The site on this ArsR/SmtB family metalloregulatory transcription factor poses a problem of mixed chemistry. Its largely helical surface sets leucine, methionine and alanine side chains among acidic residues on one stretch and arginines on another. A binder has to cover the nonpolar parts without burying nearby charges that lack a partner.

The target sequence is: MHEDNKLCGLDPHSDYVELAAEVFSLLADPTRVRVVLSLHRHGELSVGDLADIVGKSASGVSQHLARLRMARVVTTRQDGTRVWYRLADEHVFNLVSEAVKQAEHTVSNGQSPPHHHGSAT

The starting design, an 85-residue minibinder, is: DEDDDLDEMSEEELEEFWRELAKRMLKEFEKALKEAGGKNPVQMEVLMFKLFDRFIDELGEMFDDEEFERLADIMDRIVDRLEKI

All structures and binding effects here come from computation, and none is an experimental result. Substitutions are always in the binder, and each variant is built on and compared with the reference, meaning the best design so far.

## Variant 1

V46F with F52Y is predicted to be harmful, so the starting design stays the reference. Both sit on binder helix 2. Phe46 keeps valine's contacts with target Glu18 and Leu19 and adds Glu22, while Tyr52 keeps target Met70 but loses Ala66. A large nonpolar ring may fit poorly beside two carboxylates, though either substitution could be responsible.

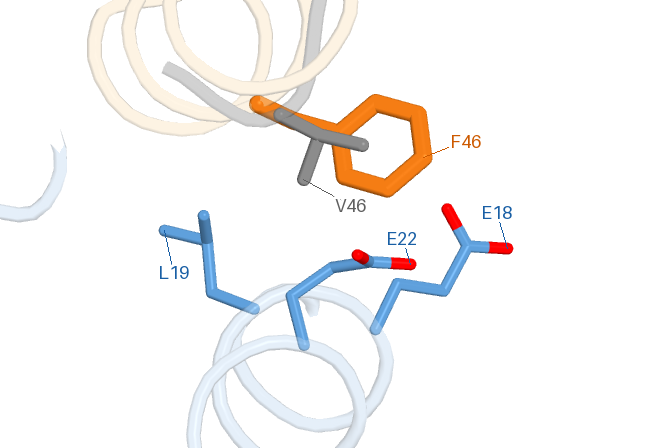
V46F is shown with the old side chain in gray, the new one in orange, and target Glu18, Leu19 and Glu22 in blue. In every panel, a dashed line is a polar contact in that particular model; the text follows the consensus of the predictions, so the two can differ.

## Variant 2

Together, V42A, V46T, M48I and G60A are predicted to be very harmful. Ala42 no longer reaches target Leu19, Thr46 trades packing against that leucine for a hydrogen bond to its backbone, and Ile48 only grazes target Met70. Ala60 meets target Gln63 as binder Ile56 leaves it. Thinner nonpolar coverage is a plausible cause.

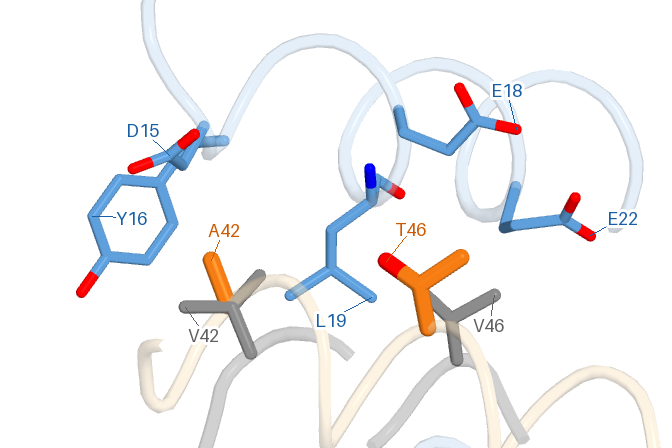
V42A and V46T appear beside target Asp15, Tyr16, Glu18, Leu19 and Glu22.

## Variant 3

The pair E45D and M48L is predicted to be harmful. The shorter Asp45 loses the salt bridge to target Arg72 and most of its contact with Leu19, and Leu48 lets go of target Met70. Both substitutions preserve chemical class but appear to sacrifice reach.

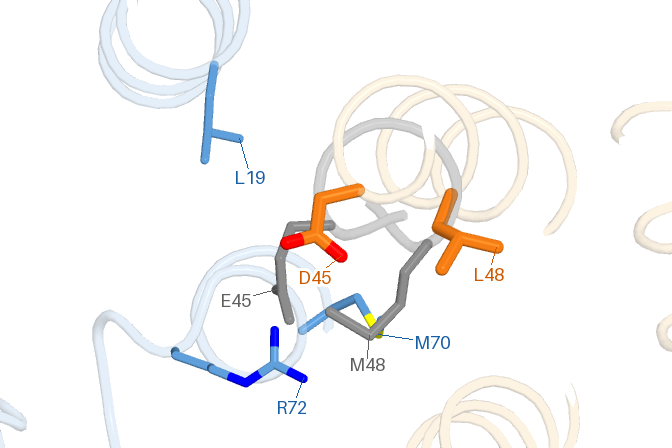
E45D and M48L are drawn with target Leu19, Met70 and Arg72.

## Variant 4

Combining K50R, F52Y, D57N and F68I is predicted to be harmful. Arg50 and Tyr52 keep the existing partners, but Asn57 replaces a salt bridge to target Arg67 with a hydrogen bond. On helix 3, Ile68 loses target Ala66, and the unchanged Glu69 loses its bridge to target Arg69. The missing charge pairs may contribute.

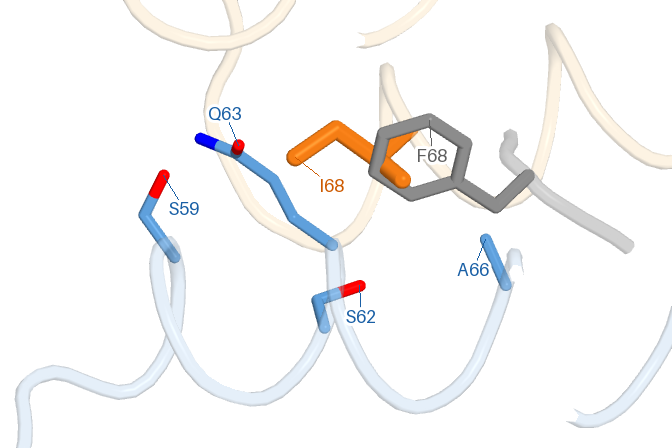
F68I is shown near target Ser59, Ser62, Gln63 and Ala66.

## Variant 5

D57I, G60Y and E69A are predicted to be very harmful, and the binder cannot be placed reliably. The substitutions remove the acids that pair with target Arg67 and Arg69, and put a ring where glycine lies near target Ser59 and Gln63. Lost charge pairing and crowding are both reasonable suspects.

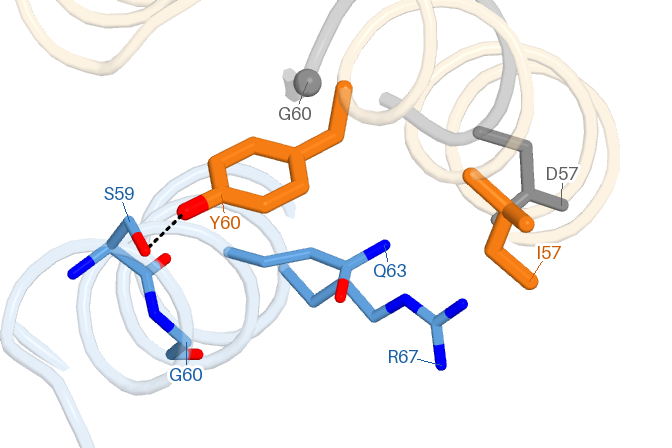
G60Y and D57I appear with target Ser59, Gln63 and Arg67.

## Variant 6

The set I56M, E61M and E66S is predicted to be harmful. Met56 retains target Gln63 and Arg67, and the other two positions have little contact to lose, so local changes explain little. Farther away, binder Asn40 loses its hydrogen bond to target Asp15, while binder Asp65 and Phe68 lose packing on target Val47 and Ala66, respectively.

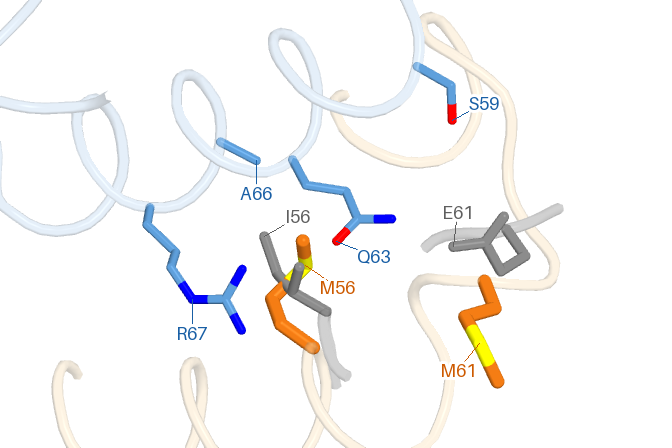
I56M and E61M are shown with target Ser59, Gln63, Ala66 and Arg67.

## Variant 7

V42L, D53A and D65Y are predicted to be strongly harmful, leaving no trustworthy model of the complex. Ala53 cannot keep aspartate's salt bridge to target Arg67. The larger Leu42 and Tyr65 might also crowd their sites, around target Tyr16 and Val47 respectively.

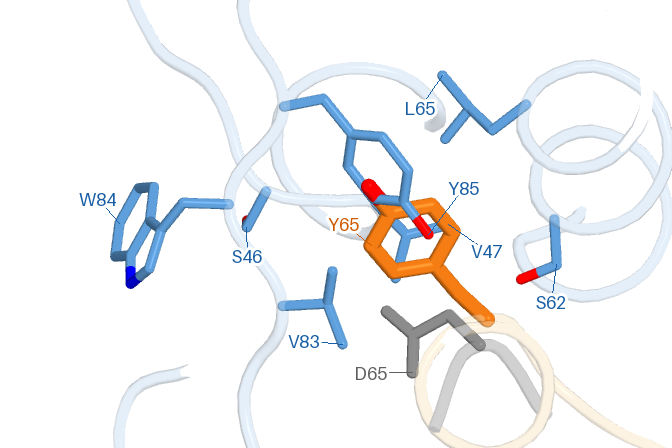
D65Y, laid onto the earlier design's pose, appears among target Val47, Ser62, Leu65, Val83 and Tyr85.

## Variant 8

Taken together, V42R, F49N, E66Q and D76A are predicted to be very harmful. Asn49 gives up phenylalanine's packing on target Glu22, Leu26 and Ala71, and Ala76 loses bridges to target Arg69 and Arg72. Binder Lys50 also parts from target Glu22. New hydrogen bonds, from Arg42 to target Tyr16 and from Gln66 to the backbone of target Gly80, apparently cannot compensate.

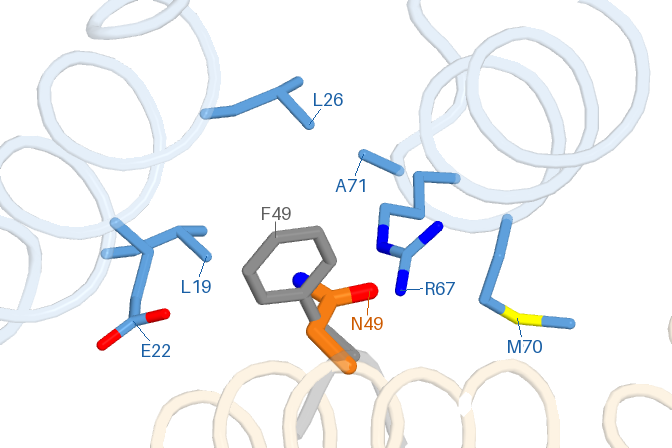
F49N is drawn with target Glu22, Leu26, Met70 and Ala71.

## Variant 9

K50Y, E61F and D76P are predicted to be severely harmful, and no dependable binding arrangement emerges. The substitutions remove the binder's salt bridges from Lys50 to target Glu18 and Glu22, and from Asp76 to target Arg69 and Arg72. Proline also lacks a backbone amide hydrogen and may disrupt helix 3.

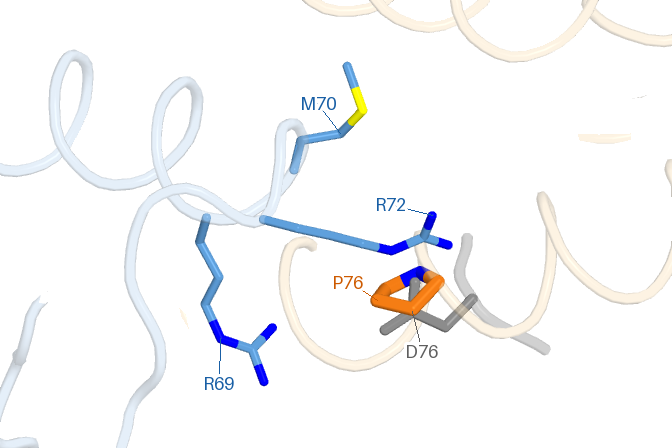
D76P is shown beside target Arg69, Met70 and Arg72.

## Variant 10

The combination of E45D, F49M, F52L and A72T is predicted to be harmful. Asp45 loses the bridge to target Arg72, Met49 loses target Leu26, and Leu52 loses target Ala66. Thr72 adds packing on target Met70, but the accumulated losses may outweigh it.

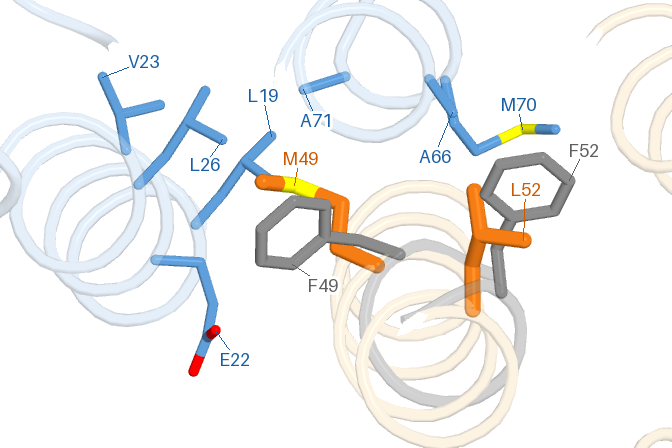
F49M and F52L appear with target Glu22, Leu26, Ala66, Met70 and Ala71.

## Variant 11

M48I with G60A is predicted to be harmful. Ile48 still rests on target Met70 and Ala60 only brushes target Gln63, so the contacts offer no clear explanation. The penalty is smaller than in variant 2, which also carries V42A and V46T.

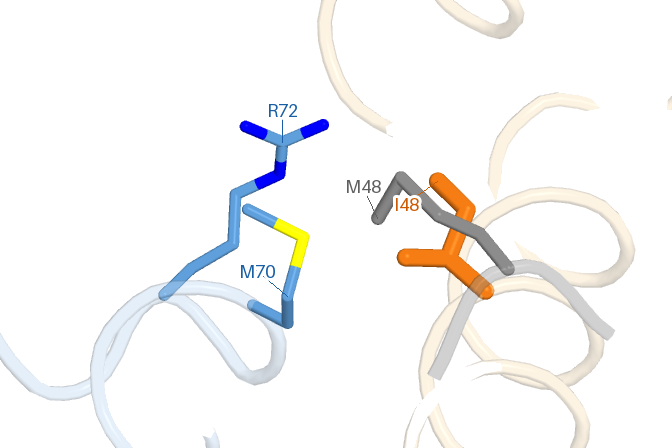
M48I is drawn beside target Met70 and Arg72.

## Variant 12

V42A, E45Q and F68N are predicted to be helpful, and all three enter the new reference. Ala42 keeps only target Tyr16, and Gln45 keeps target Leu19 while losing the Arg72 bridge. Asn68 replaces packing on target Ser62, Gln63 and Ala66 with a hydrogen bond to Ser62. A small amide may suit that polar patch better than a ring, although its contribution is not isolated.

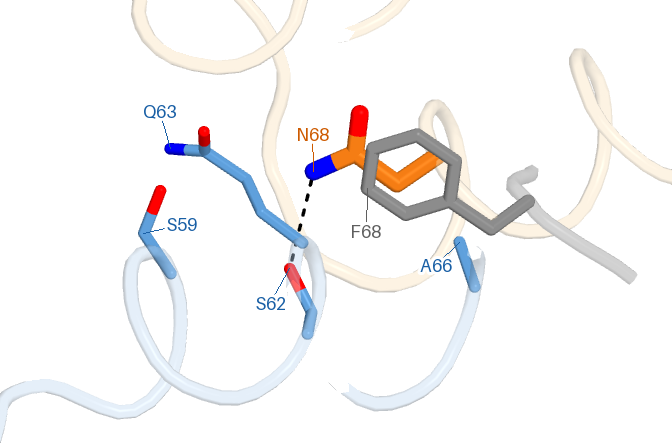
F68N is shown with target Ser59, Ser62, Gln63 and Ala66.

## Variant 13

Adding F49W and D53N is predicted to be helpful, and both carry forward. Trp49 keeps target Leu19, Glu22 and Ala71 and extends to Val23 and Met70. Asn53 exchanges a salt bridge to target Arg67 for a hydrogen bond. Elsewhere, binder Ala42 regains target Leu19, while binder Met48 leaves target Met70. The gain could reflect broader packing, one less charge beside binder Asp57, or both.

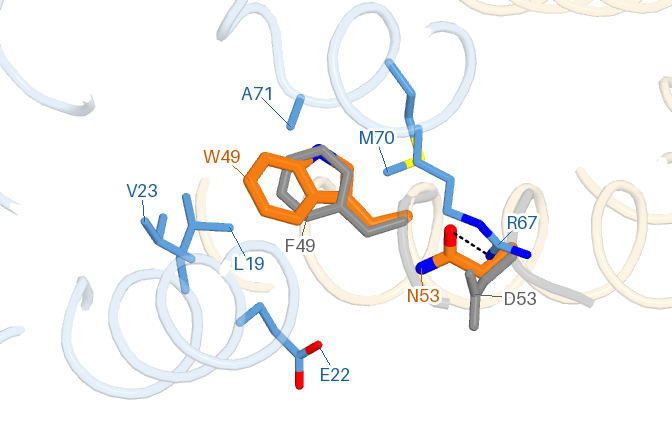
F49W and D53N appear among target Leu19, Glu22, Val23, Arg67, Met70 and Ala71.

## Variant 14

V46R, W49F and D64N are predicted to be harmful. Arg46 forms salt bridges with target Glu18 and Glu22 but leaves Leu19. Phe49 gains target Leu26 while losing Leu19, Val23 and Met70, and the loop residue Asn64 stays peripheral. Binder Ala42 also loses target Leu19, so uncovering that leucine may cost more than the new bridges return.

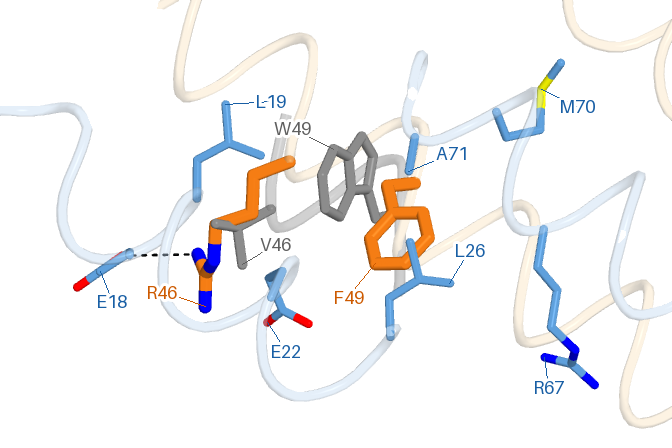
W49F and V46R are drawn with target Glu18, Leu19, Glu22, Leu26 and Ala71.

## Variant 15

N40T with W49I is predicted to be harmless, bringing no real change, and the reference stays. Thr40 hardly reaches target Asp15, and Ile49 keeps only target Ala71 of tryptophan's partners. Binder Met48 now packs against target Met70 and binder Gln45 bonds to its backbone, which may offset the losses.

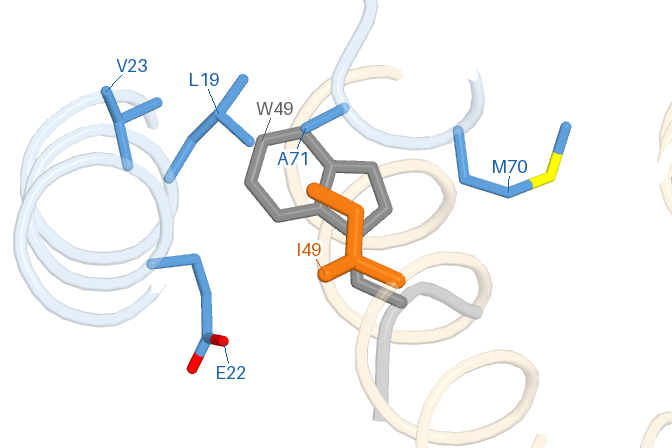
W49I is shown with target Leu19, Glu22, Val23, Met70 and Ala71.

## Variant 16

As a group, F52N, D65A, E66K and D76E are predicted to be helpful, and this variant becomes the reference. Asn52 keeps target Met70 but loses Ala66. Ala65 covers target Val47 and Ala58 without aspartate's charge, which plausibly suits those nonpolar residues. Lys66, at a previously unengaged position, hydrogen bonds to the backbone of target Thr81.

The longer Glu76 retains the bridge to target Arg69 and adds packing on Met70. Binder Met75 also meets that methionine as Trp49 leaves it, and binder Glu83 pairs with target Arg72. No single substitution can be given the credit.

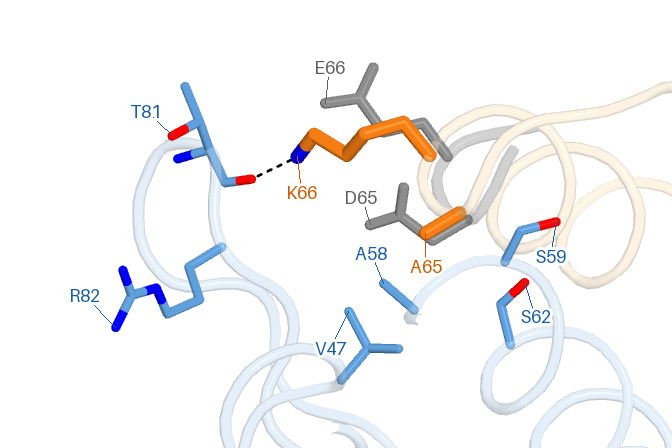
D65A and E66K appear beside target Val47, Ala58, Thr81 and Arg82.

## Variant 17

K50R, E61D, D64E and N68D are predicted to be very harmful. Arg50 bridges to target Glu22, but Asp68 loses the hydrogen bond to target Ser62, and Asp61 and Glu64 find no lasting partner. The binder shifts, losing backbone hydrogen bonds from its Gly60 and Phe63 to target Gln63 and Ser59. A charge at position 68 may be hard to accommodate where these surfaces meet closely.

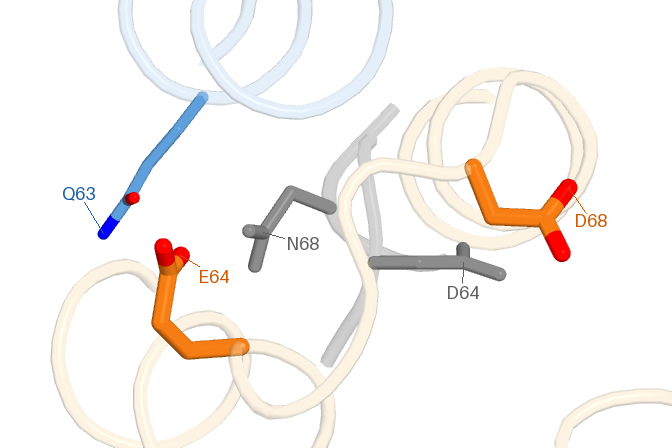
N68D and D64E are shown near target Gln63, with the old binder laid onto the new pose.

## Variant 18

W49I plus K50R is predicted to be harmless, with no clear gain, and neither is kept. Ile49 loses target Leu19, Glu22 and Val23 but gains Met70, while Arg50 packs against and bridges to target Glu22. Binder Gln45 and Asn52 add hydrogen bonds to the target backbone. These exchanges may balance, and they suggest that K50R alone does not explain variant 17.

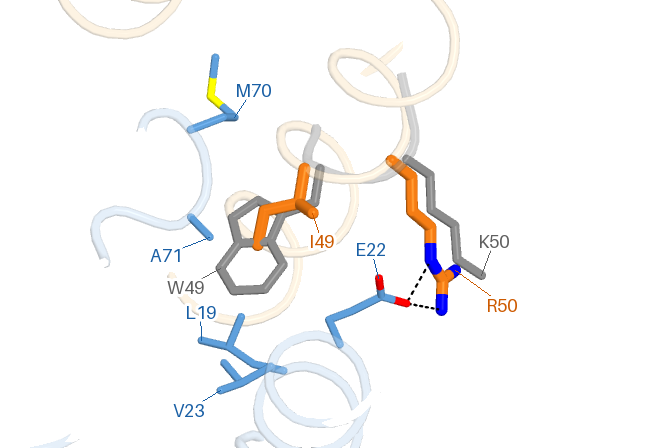
W49I and K50R are drawn with target Leu19, Glu22, Val23, Met70 and Ala71.

## Variant 19

N40E with K50M is predicted to be very harmful, and the binder's placement becomes uncertain. Glu40 brings an acid to the loop beside target Asp15, while Met50 removes a positive charge near target Glu22. Lys50 makes little direct contact in the reference, so longer-range electrostatics may be involved.

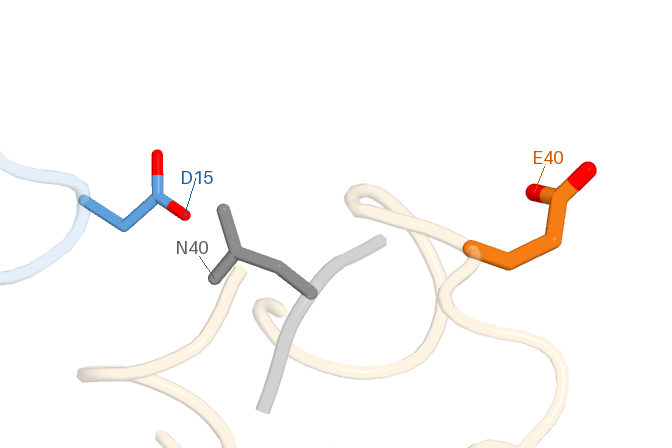
N40E, laid onto the earlier design's pose, is shown beside target Asp15.

## What the target wants

The best design is variant 16, which is predicted to be a large improvement on the start and has a confidently modelled interface. It carries V42A, E45Q, F49W, F52N, D53N, D65A, E66K, F68N and D76E.

Its sequence is: DEDDDLDEMSEEELEEFWRELAKRMLKEFEKALKEAGGKNPAQMQVLMWKLNNRFIDELGEMFDAKENERLADIMERIVDRLEKI

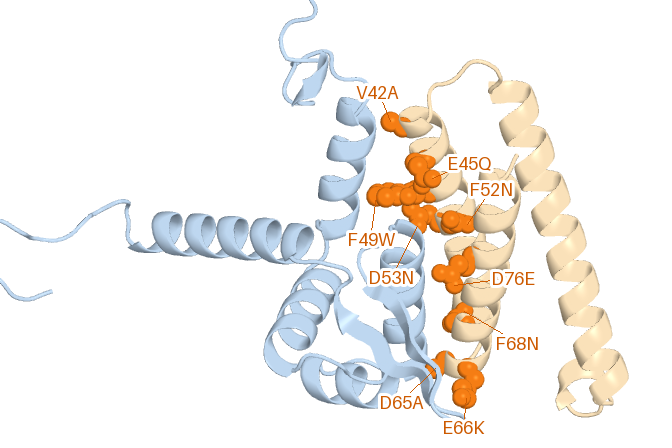
The final complex shows the target in pale blue and the binder in pale orange, with side chains that differ from the start as orange spheres.

Because every variant changes several residues, preferences at single positions are inferences. On binder helix 2, the predictions favor covering target Leu19 with Ala42, Gln45, Val46 and a hydrophobic residue at 49. Tryptophan packs most broadly there, though isoleucine does about as well in the combinations tried. Farther along, they favor Ile56 against target Gln63, Ala66 and Arg67, an acid at 57 for that arginine, and glycine at 60, where the backbone meets the target.

On helix 3, the predictions favor a small nonpolar residue at 65 against target Val47, lysine at 66 for the backbone of target Thr81, and a neutral amide at 68 for target Ser62. Acids at 73, 76 and 83 pair with target Arg69 and Arg72, while binder Asn52, Met75 and Glu76 surround target Met70.

The predictions disfavor combinations that remove the acid at binder position 57 or 76, replace Val46 or Met48, enlarge Gly60, put an acid at 40 or 68, or take the positive charge from 50. They do not simply reward more salt bridges: amides replace bridging acids at 45 and 53 in improved designs, while the variant that gains bridges at 46 and uncovers target Leu19 fares worse.